User: The target is acyl-CoA thioesterase from Azovibrio restrictus, and the binder is a 68-residue minibinder.
Target sequence: MPKEENMFGDIFGGWVMAHVDLAGGVEAMRYSRGRVATVAVNAFQFHQPVSSGDVVSFYARVLSVGRTSMTIAVEVYAERHPQNPVTVKVTEATLTYVAMGPDGNKRDVPRENA
Starting binder: DKYSVLIQVQPIYVPDKDDPNIAYIYETLRIFFKDKIIEFKLRIKYDKKKGKILSVKLLDKRIIPLNQ

Modelled complex:
């Protein structure tokens, strides 16, 4: 009779959200070639939990780019049971970052081919 | 479909023996770039009741060059 009261795994939302922001931030730093700050977390959809021992993959890509801002999509997958692997989608999110200059003010996002 | 960043993590959850609301997550976190992997070993203090990270301790960091 146990186990059906907890639909979430051992590792819950806060851990996932922190790593989503890490992945989005790394992509934004790579794209803008510098420091960024998180402005917003949008469209967070939590589908499946993460369990201890899962191999969790975070994929980030740029959706759109404004003058100083970037919208980043992050998708998260967990692979469990390594001898009979099952991959599940954990979450997806859209995050907004702004490029930051060395003076602490916003800076323009460089053009990718400039 | 091309993504520019991949992060891969395997978390190991260890409950605190003394405080039932506290657990630790030990993880190896790998960030994949075209020319290198940056690897972190972390211990994360986690509030089970609130589902929140309380603190993060860096245990080790290394850079693994990729031969391209």
């Amino acid at each position: 009779m146990p186990k059906e009261e907890n639909m979430f795994g051992d590792i819950f939302g806060g851990w996932v959200m922190a790593h989503v922001d890490l992945a989005g931030g790394v992509e934004a730093m790579r794209y803008s070639r510098g420091r960024v700050a998180t402005v917003a977390v949008n469209a967070f959809q939590f589908h499946q939990p993460v369990s201890s021992g899962d191999v969790v993959s975070f994929y980030a890509r740029v959706l759109s780019v404004g003058r100083t801002s970037m919208t980043i999509a992050v998708e998260v997958y967990a692979e469990r049971h390594p001898q009979n692997p099952v991959t599940v989608k954990v979450t997806e999110a859209t995050l907004t970052y702004v490029a930051m200059g060395p003076d602490g003010n916003k800076r323009d996002v460089p053009r990718e081919n400039a | 479909d091309k993504y520019s960043v991949l992060i891969q993590v395997q978390p190991i959850y260890v409950p605190d023996k003394d405080d039932p609301n506290i657990a630790y997550i030990y993880e190896t976190l790998r960030i994949f770039f075209k020319d290198k992997i940056i690897e972190f070993k972390l211990r994360i203090k986690y509030d089970k009741k609130k589902g929140k990270i309380l603190s993060v301790k860096l245990l080790d960091k290394r850079i693994i060059p990729l031969n391209q």
Every structure and outcome here is computed, not measured: each effect is read from a structure prediction model's score for the interface, and no experiment has confirmed any of them. First variant: Y13K in strand 1 with I31V in strand 2. What happens?

Reply: It is predicted to be tolerated, with no real change, so the starting design remains the incumbent. Binder Tyr13 packs against the target's Asp10, and its backbone hydrogen-bonds to Ser52. Lys13 keeps that backbone bond and adds a side-chain one to the backbone of Asp10. Val31, a smaller side chain, nearly loses Ile31's contact with target Val26. These small changes may offset each other.

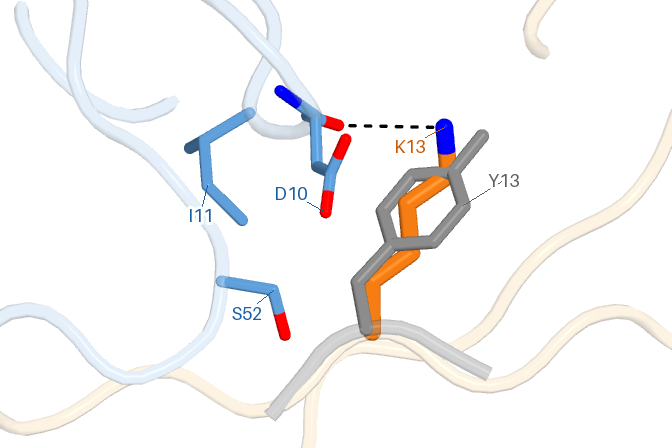
Close-up of Y13K, with the old side chain gray, the new one orange and the target's Asp10, Ile11 and Ser52 blue. The close-ups each come from a single predicted structure, whose polar contacts are dashed; a bond that most other predictions lack is treated as absent in the text.

User: On the same incumbent, D1T/I7A/Q8F, all near the start of the binder?

Reply: This variant is strongly disfavored by the calculation, and the incumbent stays. Ile7 packs on the target's Leu22, Ala23 and Phe58; Ala7 reaches only Phe58, though its backbone pairing there survives. Phe8 gives up Gln8's hydrogen bond to Ser57 and its packing on Val55. Thr1 merely grazes Arg61 and Val62. Lost greasy surface at position 7 is a likely contributor, but the three mutations aren't separated.

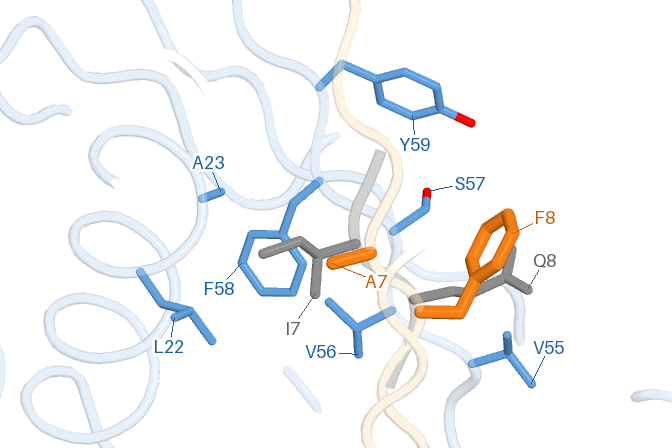
Close-up of I7A and Q8F beside the target's Leu22, Ala23, Val55, Val56, Ser57, Phe58 and Tyr59.

User: Next, I25M/E27A, two neighbors in strand 2?

Reply: A large predicted loss, so nothing is carried forward. Binder Glu27 hydrogen-bonds to the target's Trp15 and His19 and packs on Trp15; Ala27 has no steady contact. Met25 still packs on Trp15, trading Ile11 for Phe12. Alanine's side chain can't hydrogen-bond, which probably matters, although I25M may share the blame.

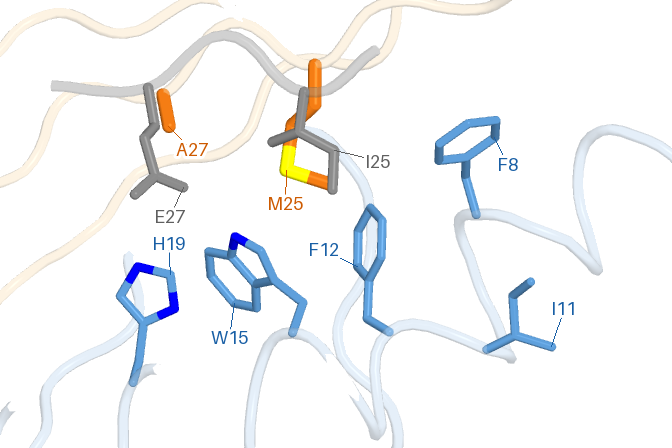
Close-up of I25M and E27A near the target's Phe8, Ile11, Phe12, Trp15 and His19.

User: K2L/L29W/F33M, with one change in the leading loop and two in strand 2?

Reply: It is expected to reduce affinity, and the incumbent holds. Trp29 keeps Leu29's packing on target Leu22 and adds His19, but Met33 loses Phe33's contact with Val26. Leu2, like Lys2, only grazes Arg61. Nearby, binder Ile7 leaves Leu22 for Val26, while Ile25 loses Trp15. The larger Trp29 may be crowding its neighbors.

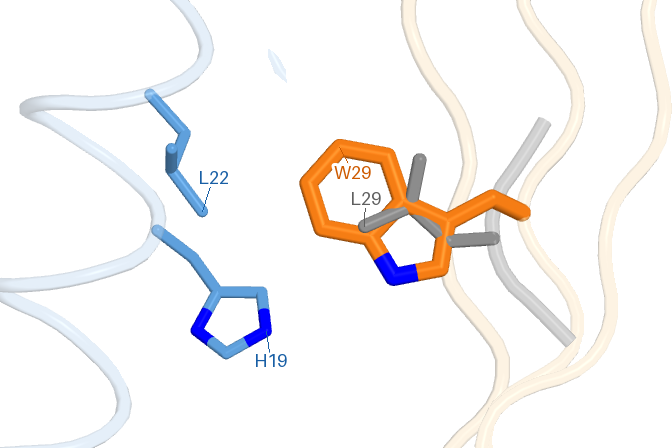
Close-up of L29W beside the target's His19 and Leu22.

User: Q10E in strand 1 with L29Y in strand 2?

Reply: The model predicts this to be badly damaging; the incumbent is unchanged. The side chain of Gln10 hydrogen-bonds to the backbone of the target's Gly53 and packs on Gly53 and Val55. Glu10 loses all of that and sits loosely by Asp54, where two negative charges would tend to repel. Tyr29 gains His19 and keeps Leu22, so its contacts show no obvious fault.

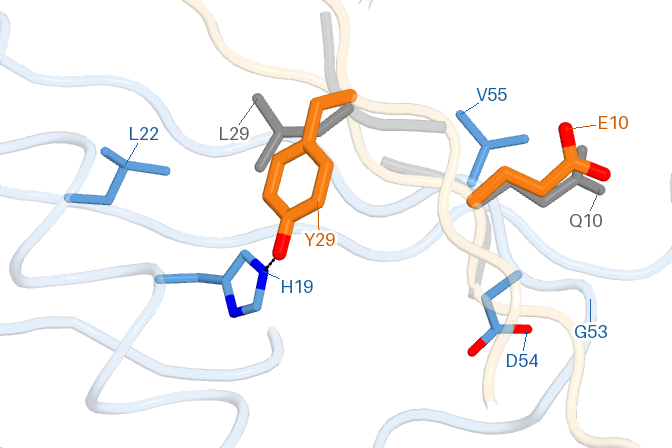
Close-up of Q10E and L29Y with the target's His19, Leu22, Gly53, Asp54 and Val55.

User: P11M/I12V, side by side in strand 1?

Reply: Essentially neutral by the calculation, so the incumbent is kept. Pro11 packs on the target's Ile11 and Trp15; Met11 holds Trp15, swaps Ile11 for Phe12 and Ser52, and retains the backbone pairing with Gly53. Position 12 barely meets the target either way. Gln10 does lose its contacts with Gly53, which Met11's new packing may balance.

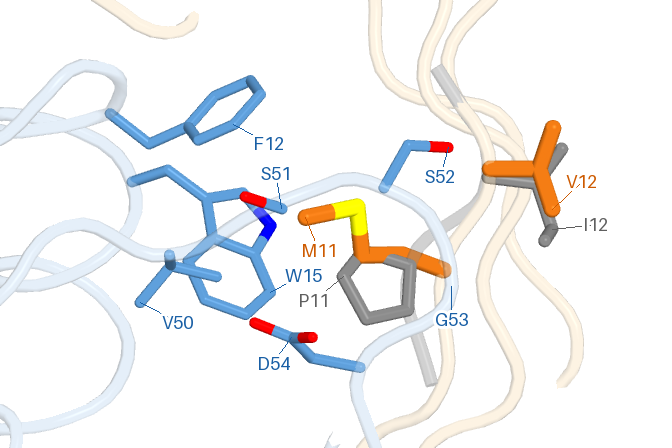
Close-up of P11M and I12V near the target's Phe12, Trp15, Val50, Ser51, Ser52, Gly53 and Asp54.

User: S4Q/V5K/I7L, all in strand 1?

Reply: This one is favored by the calculation and becomes the new incumbent. Gln4 gives up Ser4's hydrogen bond to target Arg30 but keeps the backbone pairing with Ala60. Lys5 trades Val5's packing on Val26 and Glu27 for Tyr59. Leu7 keeps every contact Ile7 had. Elsewhere, binder Tyr3 now reaches Ala73, and Leu6 reaches Val26 and Arg30. The gain can't be assigned to any one mutation.

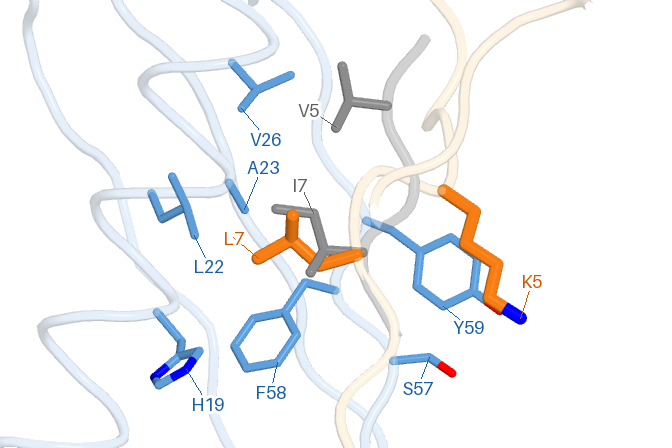
Close-up of I7L and V5K with the target's His19, Leu22, Ala23, Val26, Ser57, Phe58 and Tyr59.

User: From that new incumbent, D1P/L7N?

Reply: A predicted loss, and the incumbent stays. Asn7 still packs on the target's Ala23 and Phe58 but drops Leu22. Asp1, whose backbone pairs with Val62 in this incumbent, gives way to a proline that only grazes Arg61. A polar side chain suits this greasy patch poorly, though D1P may also contribute.

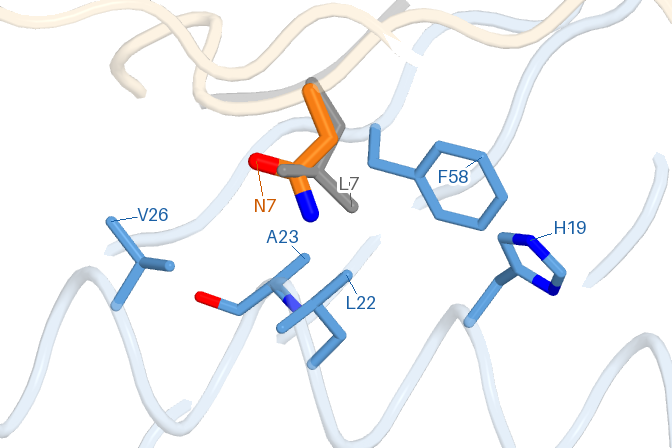
Close-up of L7N beside the target's His19, Leu22, Ala23, Val26 and Phe58.

User: D1H with I25R in strand 2?

Reply: Disfavored, so it is dropped. Ile25 packs on the target's Phe12 and Trp15, while Arg25 keeps only Trp15. The backbone pairing between position 1 and Val62 goes too, as does binder Tyr46's hydrogen bond to the backbone of Ile11. A charge probably fits less well than a greasy side chain here, but D1H clouds the reading.

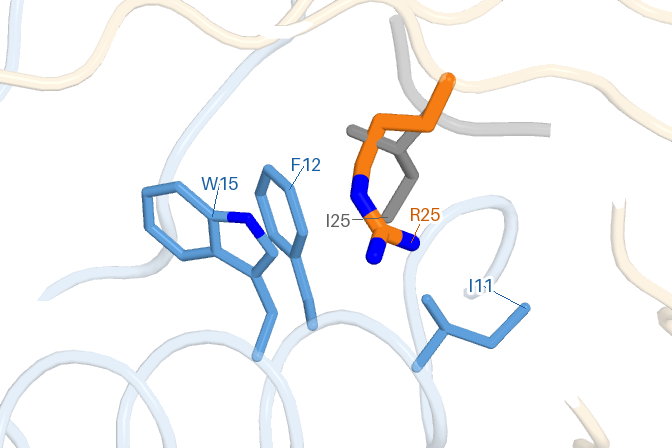
Close-up of I25R near the target's Ile11, Phe12 and Trp15.

User: D1S/Y3H/L7K?

Reply: It is expected to reduce affinity sharply, and the incumbent remains. The model can't place this variant reliably, so its new contacts can't be read. At stake are Tyr3's packing along the target's Tyr59, Ala60, Arg61, Ala73 and Glu75, its hydrogen bond to Glu75, and Leu7's greasy contacts. Putting Lys7's charge among those is a plausible cause, not an isolated one.

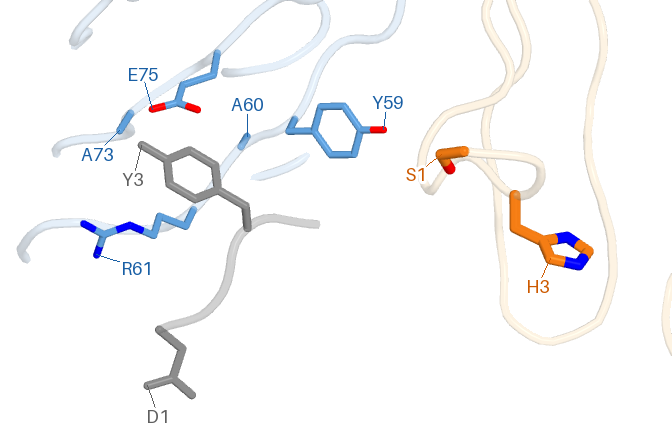
Close-up of Y3H and D1S, the variant laid onto the earlier design's pose, with the target's Tyr59, Ala60, Arg61, Ala73 and Glu75.

User: Y3N/L7T/P11L?

Reply: Another large predicted loss; the incumbent is retained. Asn3 has no steady contact. Thr7 leaves Leu22, Ala23 and Phe58 for the target's Val26 and Glu27, and its backbone now pairs with Ala60. Leu11's backbone pairs with Val56 instead of Gly53. Strand 1 appears to have slid along the target, perhaps because small, polar Thr7 anchors it less well than leucine.

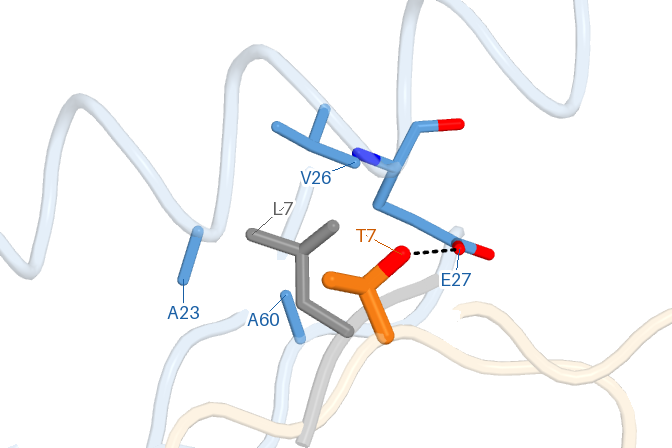
Close-up of L7T, the old binder laid onto the new pose, with the target's Ala23, Val26, Glu27 and Ala60.

User: Q4N/V9F in strand 1, plus I44V in strand 3?

Reply: Predicted to be damaging, so the incumbent stands. Val9 packs on the target's Trp15, His19 and Phe58; Phe9 loses Trp15 and gains Val56. Asn4 picks up a hydrogen bond to Glu27, and Val44 packs on Trp15, yet binder Pro11 and Ile25 both lose Trp15. Phe9's extra bulk may upset the packing there.

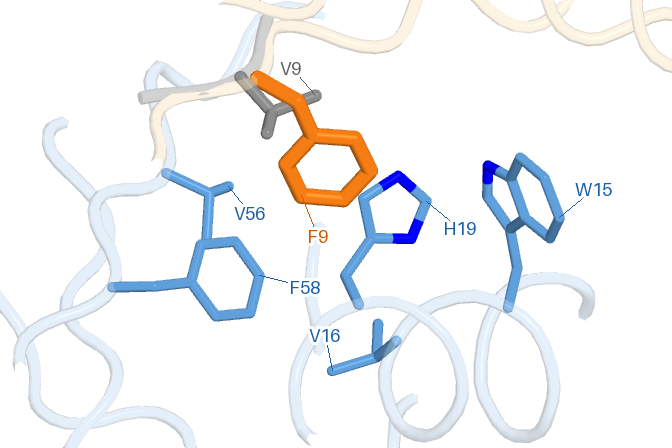
Close-up of V9F with the target's Trp15, Val16, His19, Val56 and Phe58.

User: L6F/Y13H/L29F?

Reply: Strongly disfavored, and not carried forward. Phe6 loses Leu6's contact with target Val26 but keeps Glu27, Arg30 and Ala60. His13 swaps Ile11 and Phe12 for Asp10, and Phe29 still packs on Leu22. Binder Tyr46 also loses its contacts with Ile11. These shifts don't fully explain so large a drop.

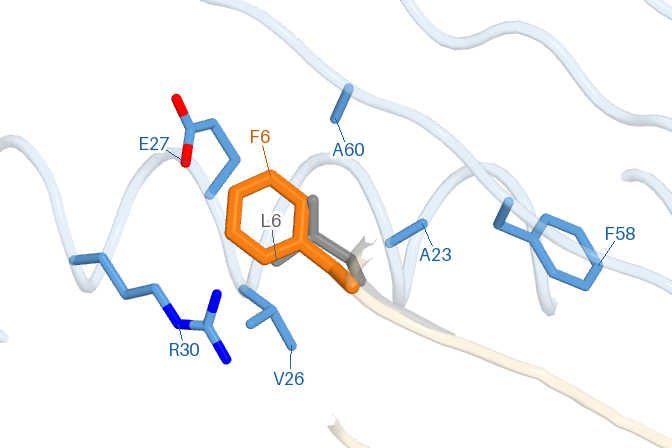
Close-up of L6F beside the target's Ala23, Val26, Glu27, Arg30, Phe58 and Ala60.

User: I12E/I44F, on strands 1 and 3?

Reply: A loss is predicted, leaving the incumbent in place. Glu12 grazes the target's Ser52 and Gly53 just as Ile12 does, and Phe44 grazes Trp15 and His19 like Ile44. The one clear change is Tyr46's lost hydrogen bond to the backbone of Ile11, so the contacts leave the result largely unexplained.

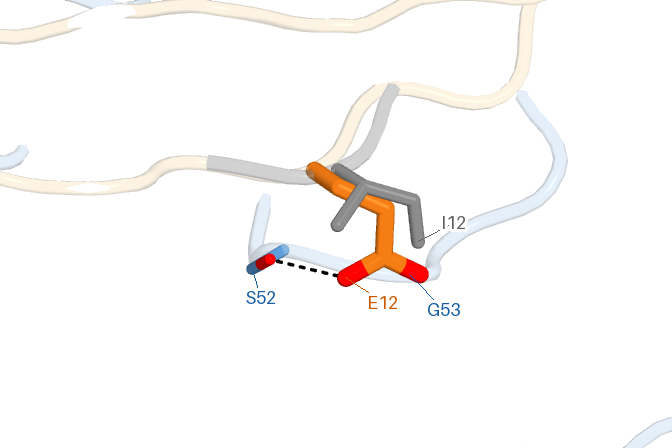
Close-up of I12E near the target's Ser52 and Gly53.

User: Y3W/L6I?

Reply: It is predicted to be advantageous and replaces the incumbent. Trp3 gives up Tyr3's hydrogen bond to target Glu75 but keeps its packing there and on Tyr59, Ala60, Arg61 and Ala73, adding Val74. Ile6 exchanges Arg30 for Ala23, and Leu7 gains His19. Trp3's larger aromatic surface may help, though L6I comes with it.

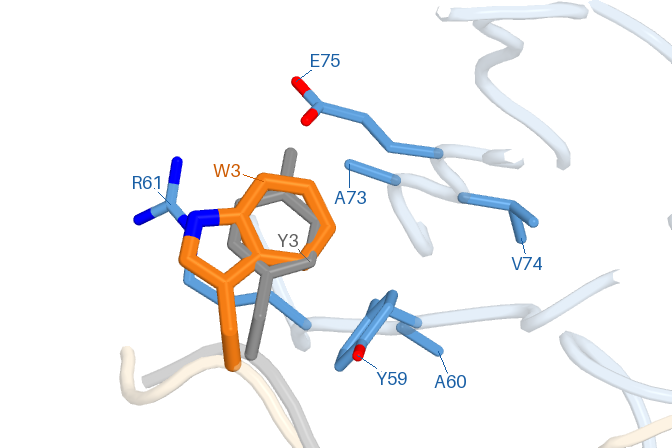
Close-up of Y3W with the target's Tyr59, Ala60, Arg61, Ala73, Val74 and Glu75.

User: With those two in place, P11H/Y13E?

Reply: The calculation disfavors it, so the incumbent is kept. His11 packs on the target's Ser52 instead of Trp15, and Glu13 loses Tyr13's packing on Phe12. Both positions keep their backbone hydrogen bonds, but neighboring Gln10 lets go of Gly53. Polar and charged replacements probably make poorer partners for those aromatic rings.

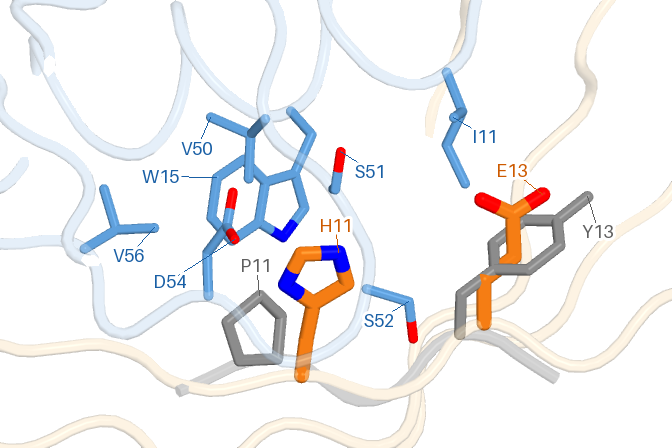
Close-up of P11H and Y13E near the target's Ile11, Trp15, Val50, Ser51, Ser52, Asp54 and Val56.

User: Y13S/E27F/I44E?

Reply: Badly damaging, by prediction, and the incumbent survives. Phe27 still packs on the target's Trp15 but can't make Glu27's hydrogen bonds to Trp15 and His19. Ser13 loses Phe12. Glu44 gains a hydrogen bond to Trp15, while Tyr46 loses those to the backbones of Ile11 and Gly14. Losing Glu27's polar contacts is a likely factor, but not an isolated one.

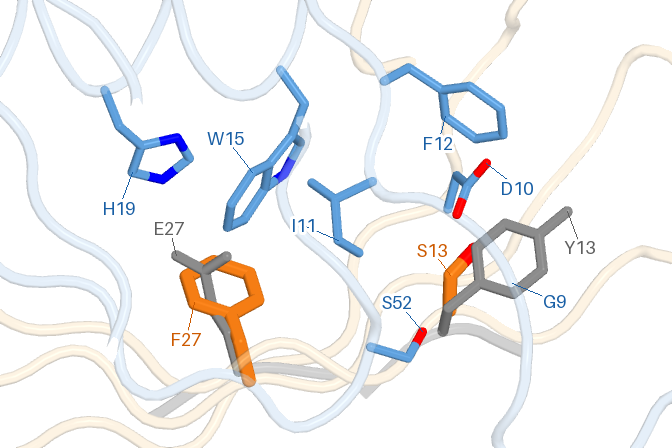
Close-up of Y13S and E27F with the target's Gly9, Asp10, Ile11, Phe12, Trp15, His19 and Ser52.

User: Which design ends up best, and what does this target want from a binder?

Reply: The best is the start plus S4Q/V5K/I7L and Y3W/L6I, which is predicted to beat the starting design.
Final binder: DKWQKILQVQPIYVPDKDDPNIAYIYETLRIFFKDKIIEFKLRIKYDKKKGKILSVKLLDKRIIPLNQ

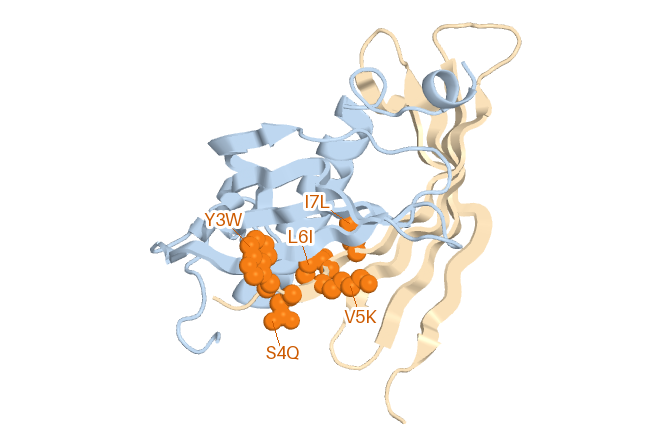
The whole final complex, with the target pale blue, the binder pale orange and the side chains that differ from the start shown as orange spheres.

The predictions favor a strand 1 that pairs, backbone to backbone, with the target's edge from Gly53 to Ala60 and carries greasy side chains. Position 7 wants a leucine or isoleucine against Leu22, Ala23 and Phe58: every variant with alanine, asparagine, lysine or threonine there loses. Position 6 does well with isoleucine, position 9 with valine. Position 3 favors a broad aromatic, with tryptophan in the best design.

Two polar residues look worth keeping: Gln10, which holds the backbone of Gly53, and Glu27, which bonds Trp15 and His19. Both variants that replace Glu27 fall far. Around Trp15 and Phe12, Ile25 and Tyr46 supply packing, and Tyr46 adds hydrogen bonds. Position 13 tolerates lysine in one variant, while those with histidine, glutamate or serine lose. Position 11 accepts methionine, but not clearly leucine or histidine.

What to avoid is charged or small polar side chains in the greasy patch, a negative charge near Asp54, and added bulk at position 29, where all three aromatic swaps sit in losing variants. Since every variant combines mutations, these remain leanings to test one at a time.